Side-chain requirements for a minibinder against a Thermotogaceae alpha/beta hydrolase fold protein

A phenylalanine lying among arginines and lysines is the most distinctive residue of this site, which also includes a largely hydrophobic stretch of helix. The target is an alpha/beta hydrolase fold domain-containing protein from Thermotogaceae, possibly represented here by a single domain, and the binder has 64 residues. All structures and effects on binding described here are computed predictions rather than measurements.

Target sequence: MRLKKIDGKKGYVVLVHGLGEHCGRYTWLIDLLRSEDYGLIMFDLPGHGENSGKKGHATFREIFEILDGIFHSEPDSFLMGHSLGGLIAIRYAELRNNVRGLIVTSPALKISNDNFFLRLLATLVSVISPKTTFNNGIDPYNLSPNIEAVKRYINDPLVHEKISAKLAFDMLVNSKRALREAFKIKIPCFIGVGEKDKITLPEGAYLFFNRVSSEDKTLKTYHGGYHELFEDPANMSLFLSDFVDWLRRH

Starting binder: SRDEFILGIFDAMFDYLPKKYRKTDDEDEKDDIKDAYRALYLQKINFLNNDDGDFVFVEFEVDF

This is the structural model for those sequences.
């Protein structure tokens, strides 16, 4: 596993990417943070991008161990996550007291295809055959209204459509825990969500925001926005501006 | 019936999970087995109550 680290005098933002993608899709964040004199640490999750392991095979436990190492080396860092990475960031911040501030976009708190039978299936297979691989069910056309961004995603050789039964179960349990334990978040918190997100339902972010105990919490909703605000031509400029304004205040 | 089949799955898993727990030496796998047991228990409650809503994941004590 390789960390991509760019220094900045105001401290680091640690990025956790989403399911099936990789940190190479976040080069826009490099220039943005550099212009504000913030550092960036990003990496490919296990089983993603250029990292080792079977595609879609990761556990929250091993990801938390990676984050523990990063925050030990660079204390006083922000934790940022998108989608699955947003859920990971929330859970890490709920379980640790070492995060300077929490930044999430489209956190995977309520999945659009969540029903009793899928929950039961994920639970059963995670015990019986945790290394079984499924299709992750993400429709690329629900990521962004920008067809060119969707084409780039579909044609990206480091993107995949896979998820292990173990990772699916980790997401199920941790999404419930994240909402239940949101009161533990007392650090500055920024939440960005698209109103038309059909992959991770914005209602999960609304519920999380309402339950967060922080005196410094911000929810930004983007009219007509989909799952990937950073690929949304109608909302990208507003999202980046809101994010930069938030960073300048912290 | 469909209901009897689904309840049978729960019963089979509640018999299986303690046995699996006792056979593993890995503490991380043991924790995973306990979480699966908790998830199945809470899902069974929802099933019996005909409730399709989200369950609250409660960390109740599991002792095998």
């Amino acid at each position: 596993m390789r960390l991509k680290k760019i220094d900045g005098k105001k401290g680091y933002v640690v990025l956790v990417h989403g399911l099936g993608e990789h940190c190479g899709r976040y080069t826009w964040l490099i220039d943005l943070l550099r212009s504000e004199d913030y550092g960036l640490i990003m990496f490919d999750l296990p089983g993603h991008g250029e990292n080792s392991g079977k595609k879609g095979h990761a556990t929250f436990r091993e990801i938390f161990e990676i984050l523990d190492g990063i925050f030990h080396s660079e204390p006083d860092s922000f934790l940022m996550g998108h989608s699955l990475g947003g859920l990971i960031a929330i859970r890490y911040a709920e379980l640790r007291n070492n995060v300077r501030g929490l930044i999430v976009t489209s956190p995977a708190l309520k999945i659009s295809n969540d029903n009793f039978f899928l929950r039961l299936l994920a639970t059963l297979v995670s015990v019986i055959s945790p290394k079984t691989t499924f299709n992750n069910g993400i429709d690329p056309y629900n990521l962004s209204p920008n067809i060119e961004a969707v084409k780039r995603y579909i044609n990206d050789p480091l993107v995949h459509e896979k998820i292990s039964a173990k990772l699916a179960f980790d997401m199920l349990v941790n999404s419930k825990r994240a909402l239940r334990e949101a009161f533990k978040i007392k650090i500055p918190c920024f939440i960005g969500v698209g109103e038309k997100d059909k992959i991770t339902l914005p209602e999960g972010a609304y519920l999380f925001f309402n339950r967060v105990s922080s005196e410094d919490k911000t929810l930004k909703t983007y009219h007509g926005g989909y799952h990937e605000l950073f690929e949304d031509p109608a909302n990208m400029s507003l999202f980046l501006s809101d994010f930069v304004d938030w960073l300048r205040r912290h | 019936s469909r209901d009897e089949f689904i309840l049978g799955i729960f019963d089979a898993m509640f018999d299986y999970l303690p046995k699996k727990y006792r056979k593993t030496d890995d503490e991380d796998e043991k924790d995973d087995i306990k979480d699966a047991y908790r998830a199945l228990y809470l899902q069974k409650i929802n099933f019996l109550n005909n409730d399709d809503g989200d369950f609250v994941f409660v960390e109740f004590e599991v002792d095998f």

Initially, the binder's first helix lies against target Phe116, Leu120, Leu124, Val127 and Ile128. Its second helix covers the target's distinctive Phe169 and, with the following loop, presents carboxylates to the surrounding basic residues. Each variant is made by changing the binder that is then the running best.

1. The variant combining Glu27Pro, Leu40Phe, Asp52Asn and Glu59Asp registers a rise in predicted affinity. Leu40 touches only target Thr123, whereas the larger phenylalanine also reaches Leu120 and Leu124, a plausible hydrophobic gain. Position 27 makes no lasting contact in either form, Asn52 gives up a backbone hydrogen bond to target Arg119, and Asp59 keeps the salt bridge to target Arg177. Binder Lys20 loses its packing on target Val127, and binder Asp54 its bridge to Arg119. No change can be credited alone, and all four are carried forward.

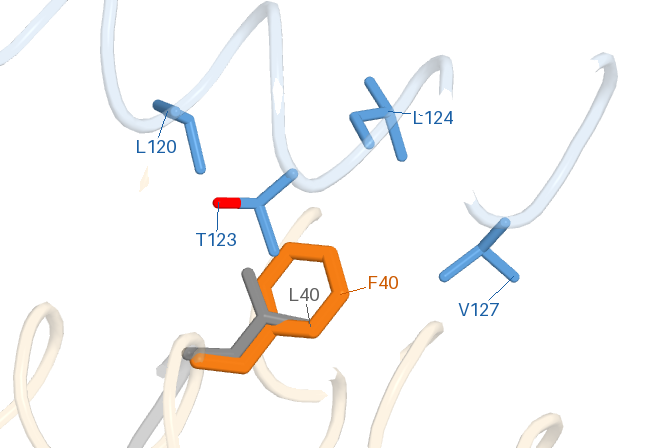
Leu40Phe, with the old side chain in gray, the new in orange, and target Leu120, Thr123, Leu124 and Val127 in blue. These views use one predicted model apiece and draw its polar contacts as dashes; some don't hold up in repeat predictions, and the text doesn't count them.

2. Asp35Ile is predicted to destabilize the complex. The aspartate rests against target Phe169 while pairing with Arg177. Isoleucine keeps the former contact and adds target Val173, but the extra packing apparently does not repay the lost salt bridge. Asp35 stays.

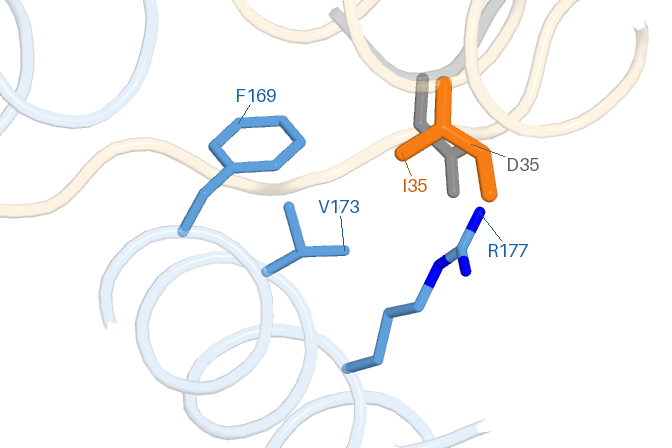
Asp35Ile beside target Phe169, Val173 and Arg177.

3. Once Tyr16Arg, Leu17Phe, Asp28Glu and Asp35Asn are introduced, binding is expected to decrease sharply relative to the running best. Beforehand, binder Tyr16 and Leu17 cover target Val127, while Asp28 and Asp35 pair with target Arg61 and Arg177, respectively. The variant cannot be placed reliably on the target, so its contacts are unknown and no single change can be blamed. It is discarded.

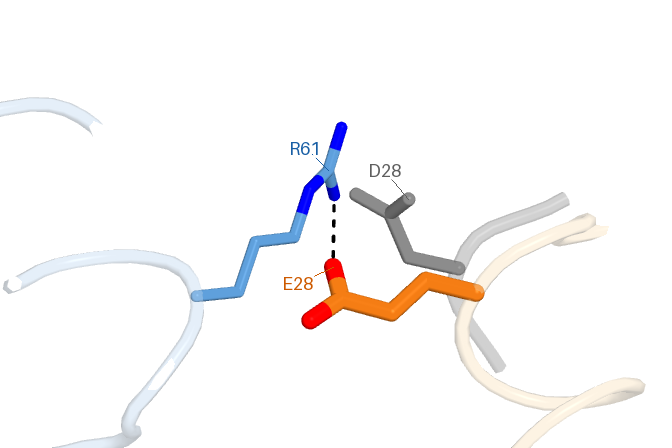
Asp28Glu beside target Arg61.

4. The computed verdict on Asp32Trp is that it is detrimental. Asp32 bridges target Arg61 and Lys166, whereas tryptophan lies against target Ser126, Val127 and Phe169. The backbone hydrogen bond between binder Asp28 and Arg61 also disappears. As at position 35, charge pairing seems worth more than added hydrophobic contact, and the aspartate is kept.

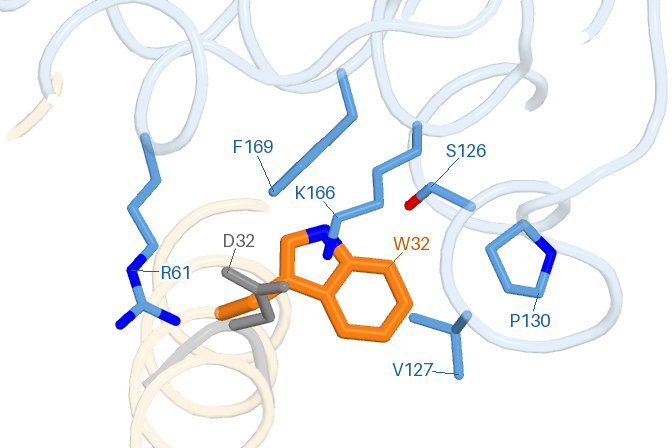
Asp32Trp among target Arg61, Ser126, Val127, Lys166 and Phe169.

5. Predicted affinity for the Asp59Gln variant goes down steeply. The neutral amide removes a like-charge approach to target Glu181, but reduces the salt bridge with target Arg177 to a hydrogen bond. New packing of binder Ile6 and Val56 against target Phe117 and Arg180, respectively, does not compensate. The charge therefore appears important, and Asp59 remains.

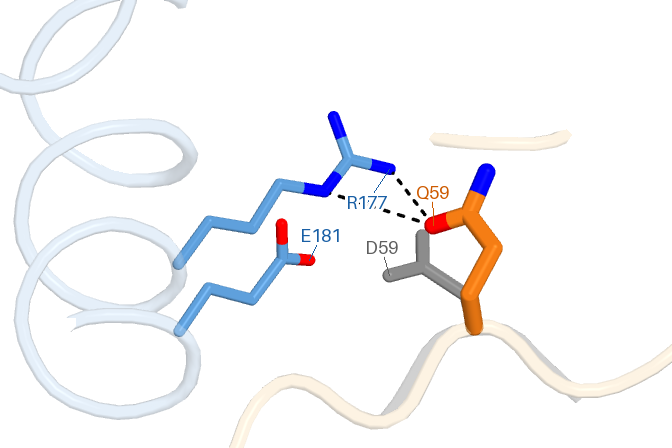
Asp59Gln beside target Arg177 and Glu181.

6. Per the model, Phe10Tyr probably lowers affinity for the target a great deal. Phe10 sits against target Phe116 and Leu120, where an added hydroxyl might be buried without a partner. This is conjecture, since the variant yields no dependable bound arrangement. The change is dropped.

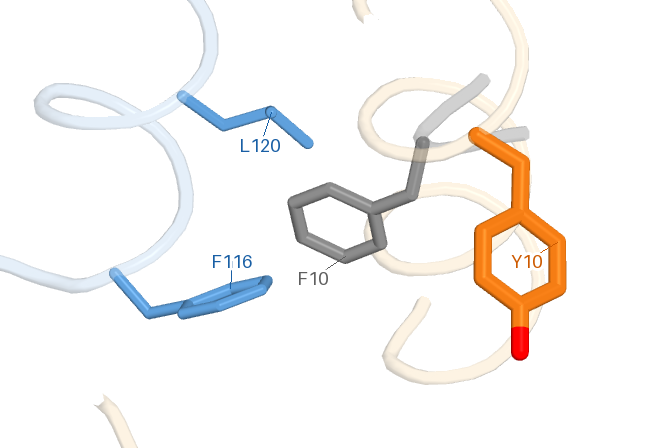
Phe10Tyr, laid onto the earlier design's pose, with target Phe116 and Leu120.

7. Leu42Phe registers a rise in predicted affinity. Neither side chain keeps contact with the target, so the interface does not explain the gain, although an effect on the binder's own packing is conceivable. Phe42 joins the running best.

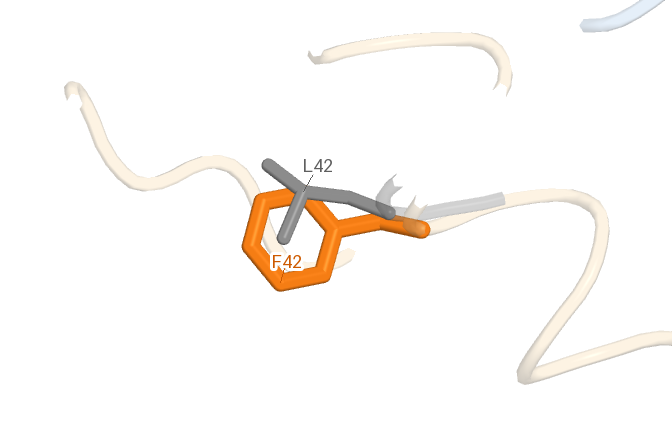
Leu42Phe, with no target residue near enough to be drawn.

8. The modelled outcome of Phe40Ile is a less stable complex. Isoleucine retains target Thr123 but loses Leu120 and Leu124, resembling the original leucine. Elsewhere, binder Lys20 trades its hydrogen bond to target Val127 for packing, and binder Asn52 gains a backbone hydrogen bond to target Arg119. This single change suggests that the ring's reach matters, and Phe40 is retained.

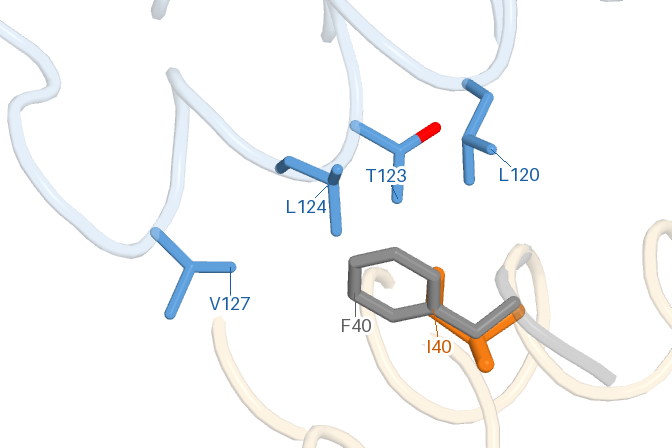
Phe40Ile beside target Leu120, Thr123, Leu124 and Val127.

9. With Asp32His, Ala36Glu, Phe40His and Phe47Tyr in place, binding is expected to fall far below that of the running best. His32 offers a hydrogen bond to target Lys166 in place of the salt bridges, and the more polar His40 keeps target Thr123 but loses the leucines. Glu36 hydrogen-bonds to target Ser126 and presses on Val127 and Phe169, which alanine only grazes, while Tyr47 stays on target Phe116. The losses at 32 and 40 are likely causes, though neither is isolated. Nothing is carried forward.

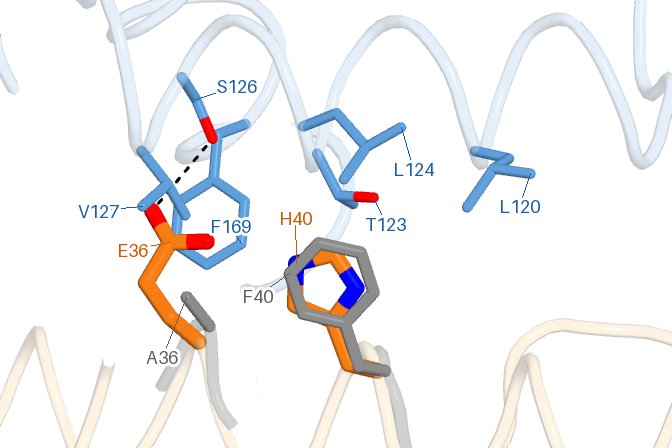
Phe40His and Ala36Glu with target Leu120, Thr123, Leu124, Ser126, Val127 and Phe169.

10. The combination of Asp31Glu, Gln43Leu, Phe55Asp and Asp59Glu is judged detrimental to predicted binding. Leu43 lies against target Phe116, Arg119, Leu120 and Thr123, but cannot reproduce glutamine's hydrogen bonds to Thr123 and the Leu120 backbone. Asp55 abandons the ring's packing on target Arg119, Leu172 and Lys176. Position 31 remains marginal and Glu59 still pairs with target Arg177, so the changes at 43 and 55 are the likelier causes. The running best stands.

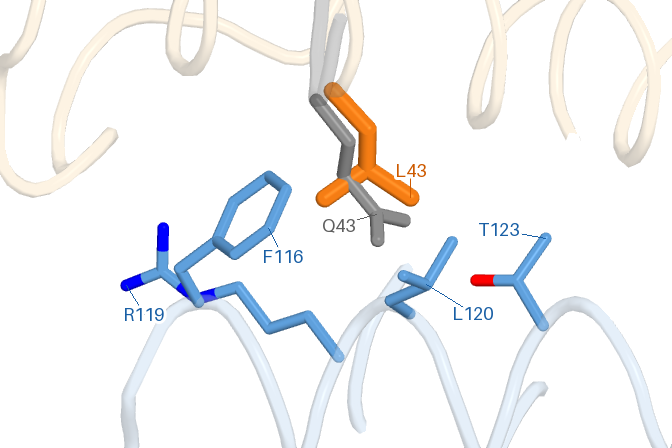
Gln43Leu among target Phe116, Arg119, Leu120 and Thr123.

11. Predicted affinity for the Asp32Glu variant drops sharply. The charge is conserved, yet the longer side chain here pairs only with target Lys166 and releases Arg61, which also loses its backbone hydrogen bond with binder Asp28. Geometry seems to matter as well as charge, and Asp32 is kept.

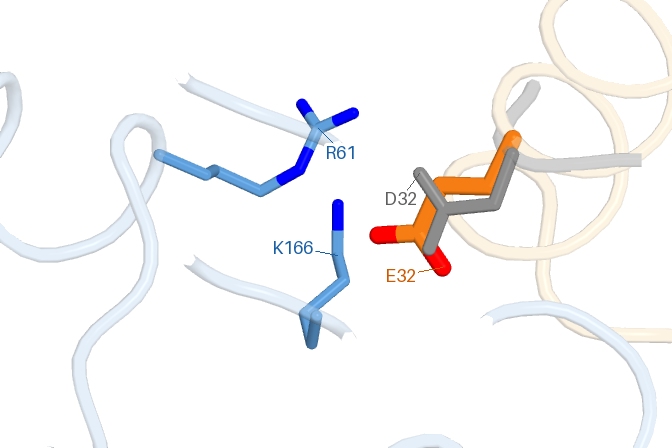
Asp32Glu beside target Arg61 and Lys166.

12. According to the model, Asp28Asn, Asp32Glu, Arg38Ala and Asp54Asn together probably weaken binding severely. Removing Arg38 should relieve repulsion from target Arg177. However, the variant also neutralizes the partners of target Arg61 (Asp28) and of Lys110 and Lys176 (Asp54), and includes Asp32Glu, already unfavorable alone. No trustworthy placement emerges to show the new contacts, and the variant is set aside.

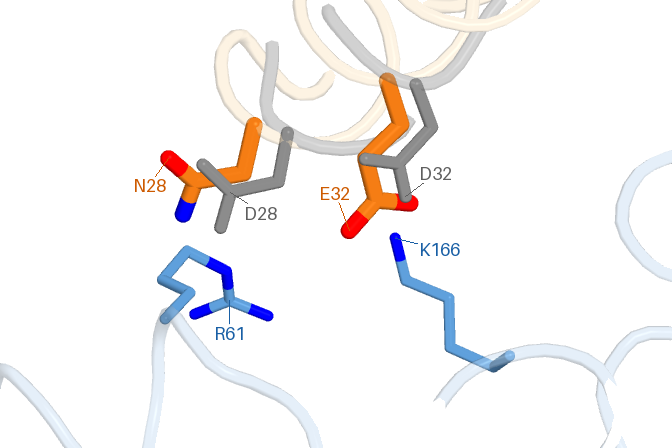
Asp32Glu and Asp28Asn with target Arg61 and Lys166.

13. For Asn46Gln, computed affinity moves up. Both amides merely brush target Arg119, so the contacts offer no explanation. Glutamine generally suits a helix better than asparagine and may steady the binder's second helix. The change is carried forward.

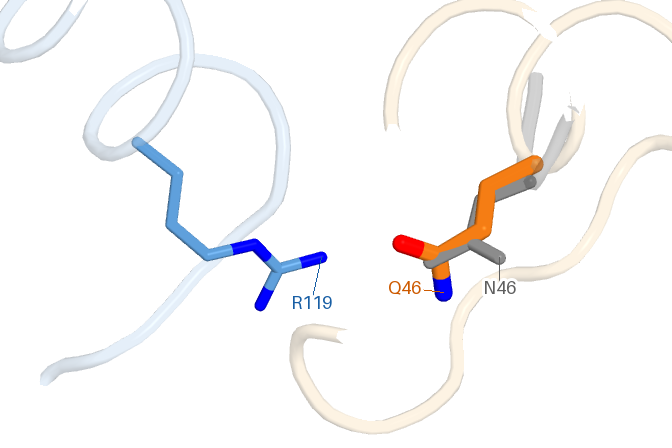
Asn46Gln beside target Arg119.

14. Phe40Ile, now made alongside Gln46, is again predicted to destabilize the complex. Contact with target Leu120 and Leu124 is lost as before, and new packing of binder Lys20 on target Val127 does not make up for it. The repetition strengthens the case for Phe40, which stays.

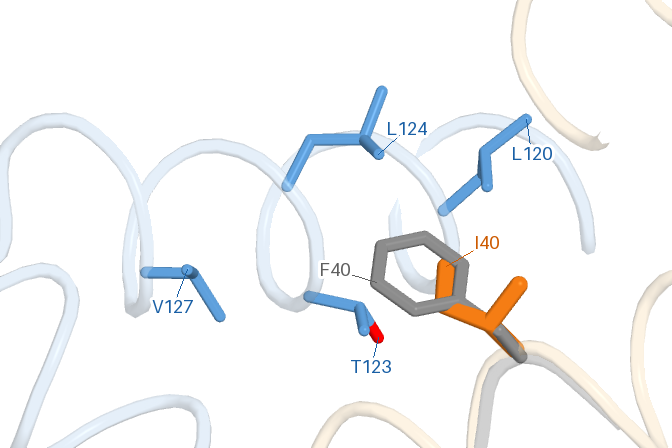
Phe40Ile with target Leu120, Thr123, Leu124 and Val127.

15. Once Asp26Ser, Asp32Glu, Ala36Glu and Phe55Asp are combined, binding is expected to decrease greatly. Loop position 26 has no stable target contact either way, and Glu36 gains packing on target Val127 and Phe169. Glu32 this time keeps both salt bridges, so glutamate does not invariably release target Arg61. Asp55 pairs with target Arg119 and still touches Lys176, but loses Leu172. Binder Gln43 shifts its hydrogen bond from the backbone of target Leu120 to that of Arg119, and binder Gly53 loses its bond to Arg119. These mixed contacts identify no single cause, and the variant is rejected.

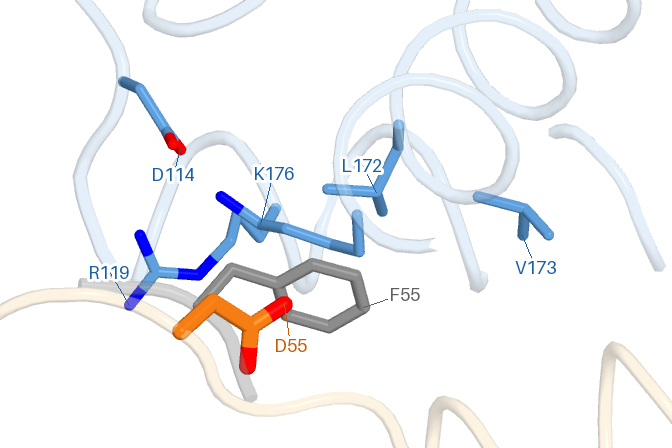
Phe55Asp among target Asp114, Arg119, Leu172, Val173 and Lys176.

The best design overall is variant 13, which carries Glu27Pro, Leu40Phe, Leu42Phe, Asn46Gln, Asp52Asn and Glu59Asp. It is predicted to bind far better than the starting binder, with a confidently modelled interface.

Final binder: SRDEFILGIFDAMFDYLPKKYRKTDDPDEKDDIKDAYRAFYFQKIQFLNNDNGDFVFVDFEVDF

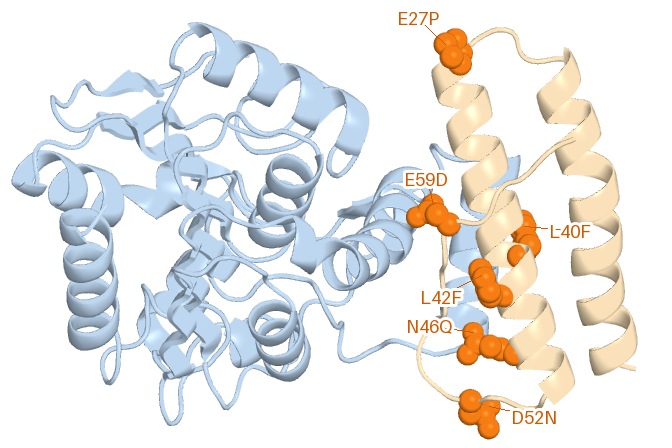
The whole final complex, with the target in pale blue, the binder in pale orange, and side chains that differ from the start as orange spheres.

The predictions favor nonpolar side chains along the target helix from Phe116 to Val127, supplied by binder Ile6, Ile9, Phe10, Met13, Tyr16, Leu17, Phe40 and Phe47. Phenylalanine is preferred to tyrosine at 10 and to isoleucine at 40, where the ring spans target Leu120, Thr123 and Leu124. A hydrogen-bonding glutamine at 43 and an aromatic ring at 55 also appear useful, although that evidence comes only from combined changes. Binder Phe42 and Gln46 are favored for reasons the contacts do not reveal.

Opposite the basic residues, the predictions favor carboxylates: binder Asp32 between target Arg61 and Lys166, and binder Asp35 and Asp59 at target Arg177, with less direct support for binder Asp28 and Asp54. They disfavor trading the charges at 32 and 35 for hydrophobic contact, neutralizing position 59, or lengthening Asp32 by even one methylene group.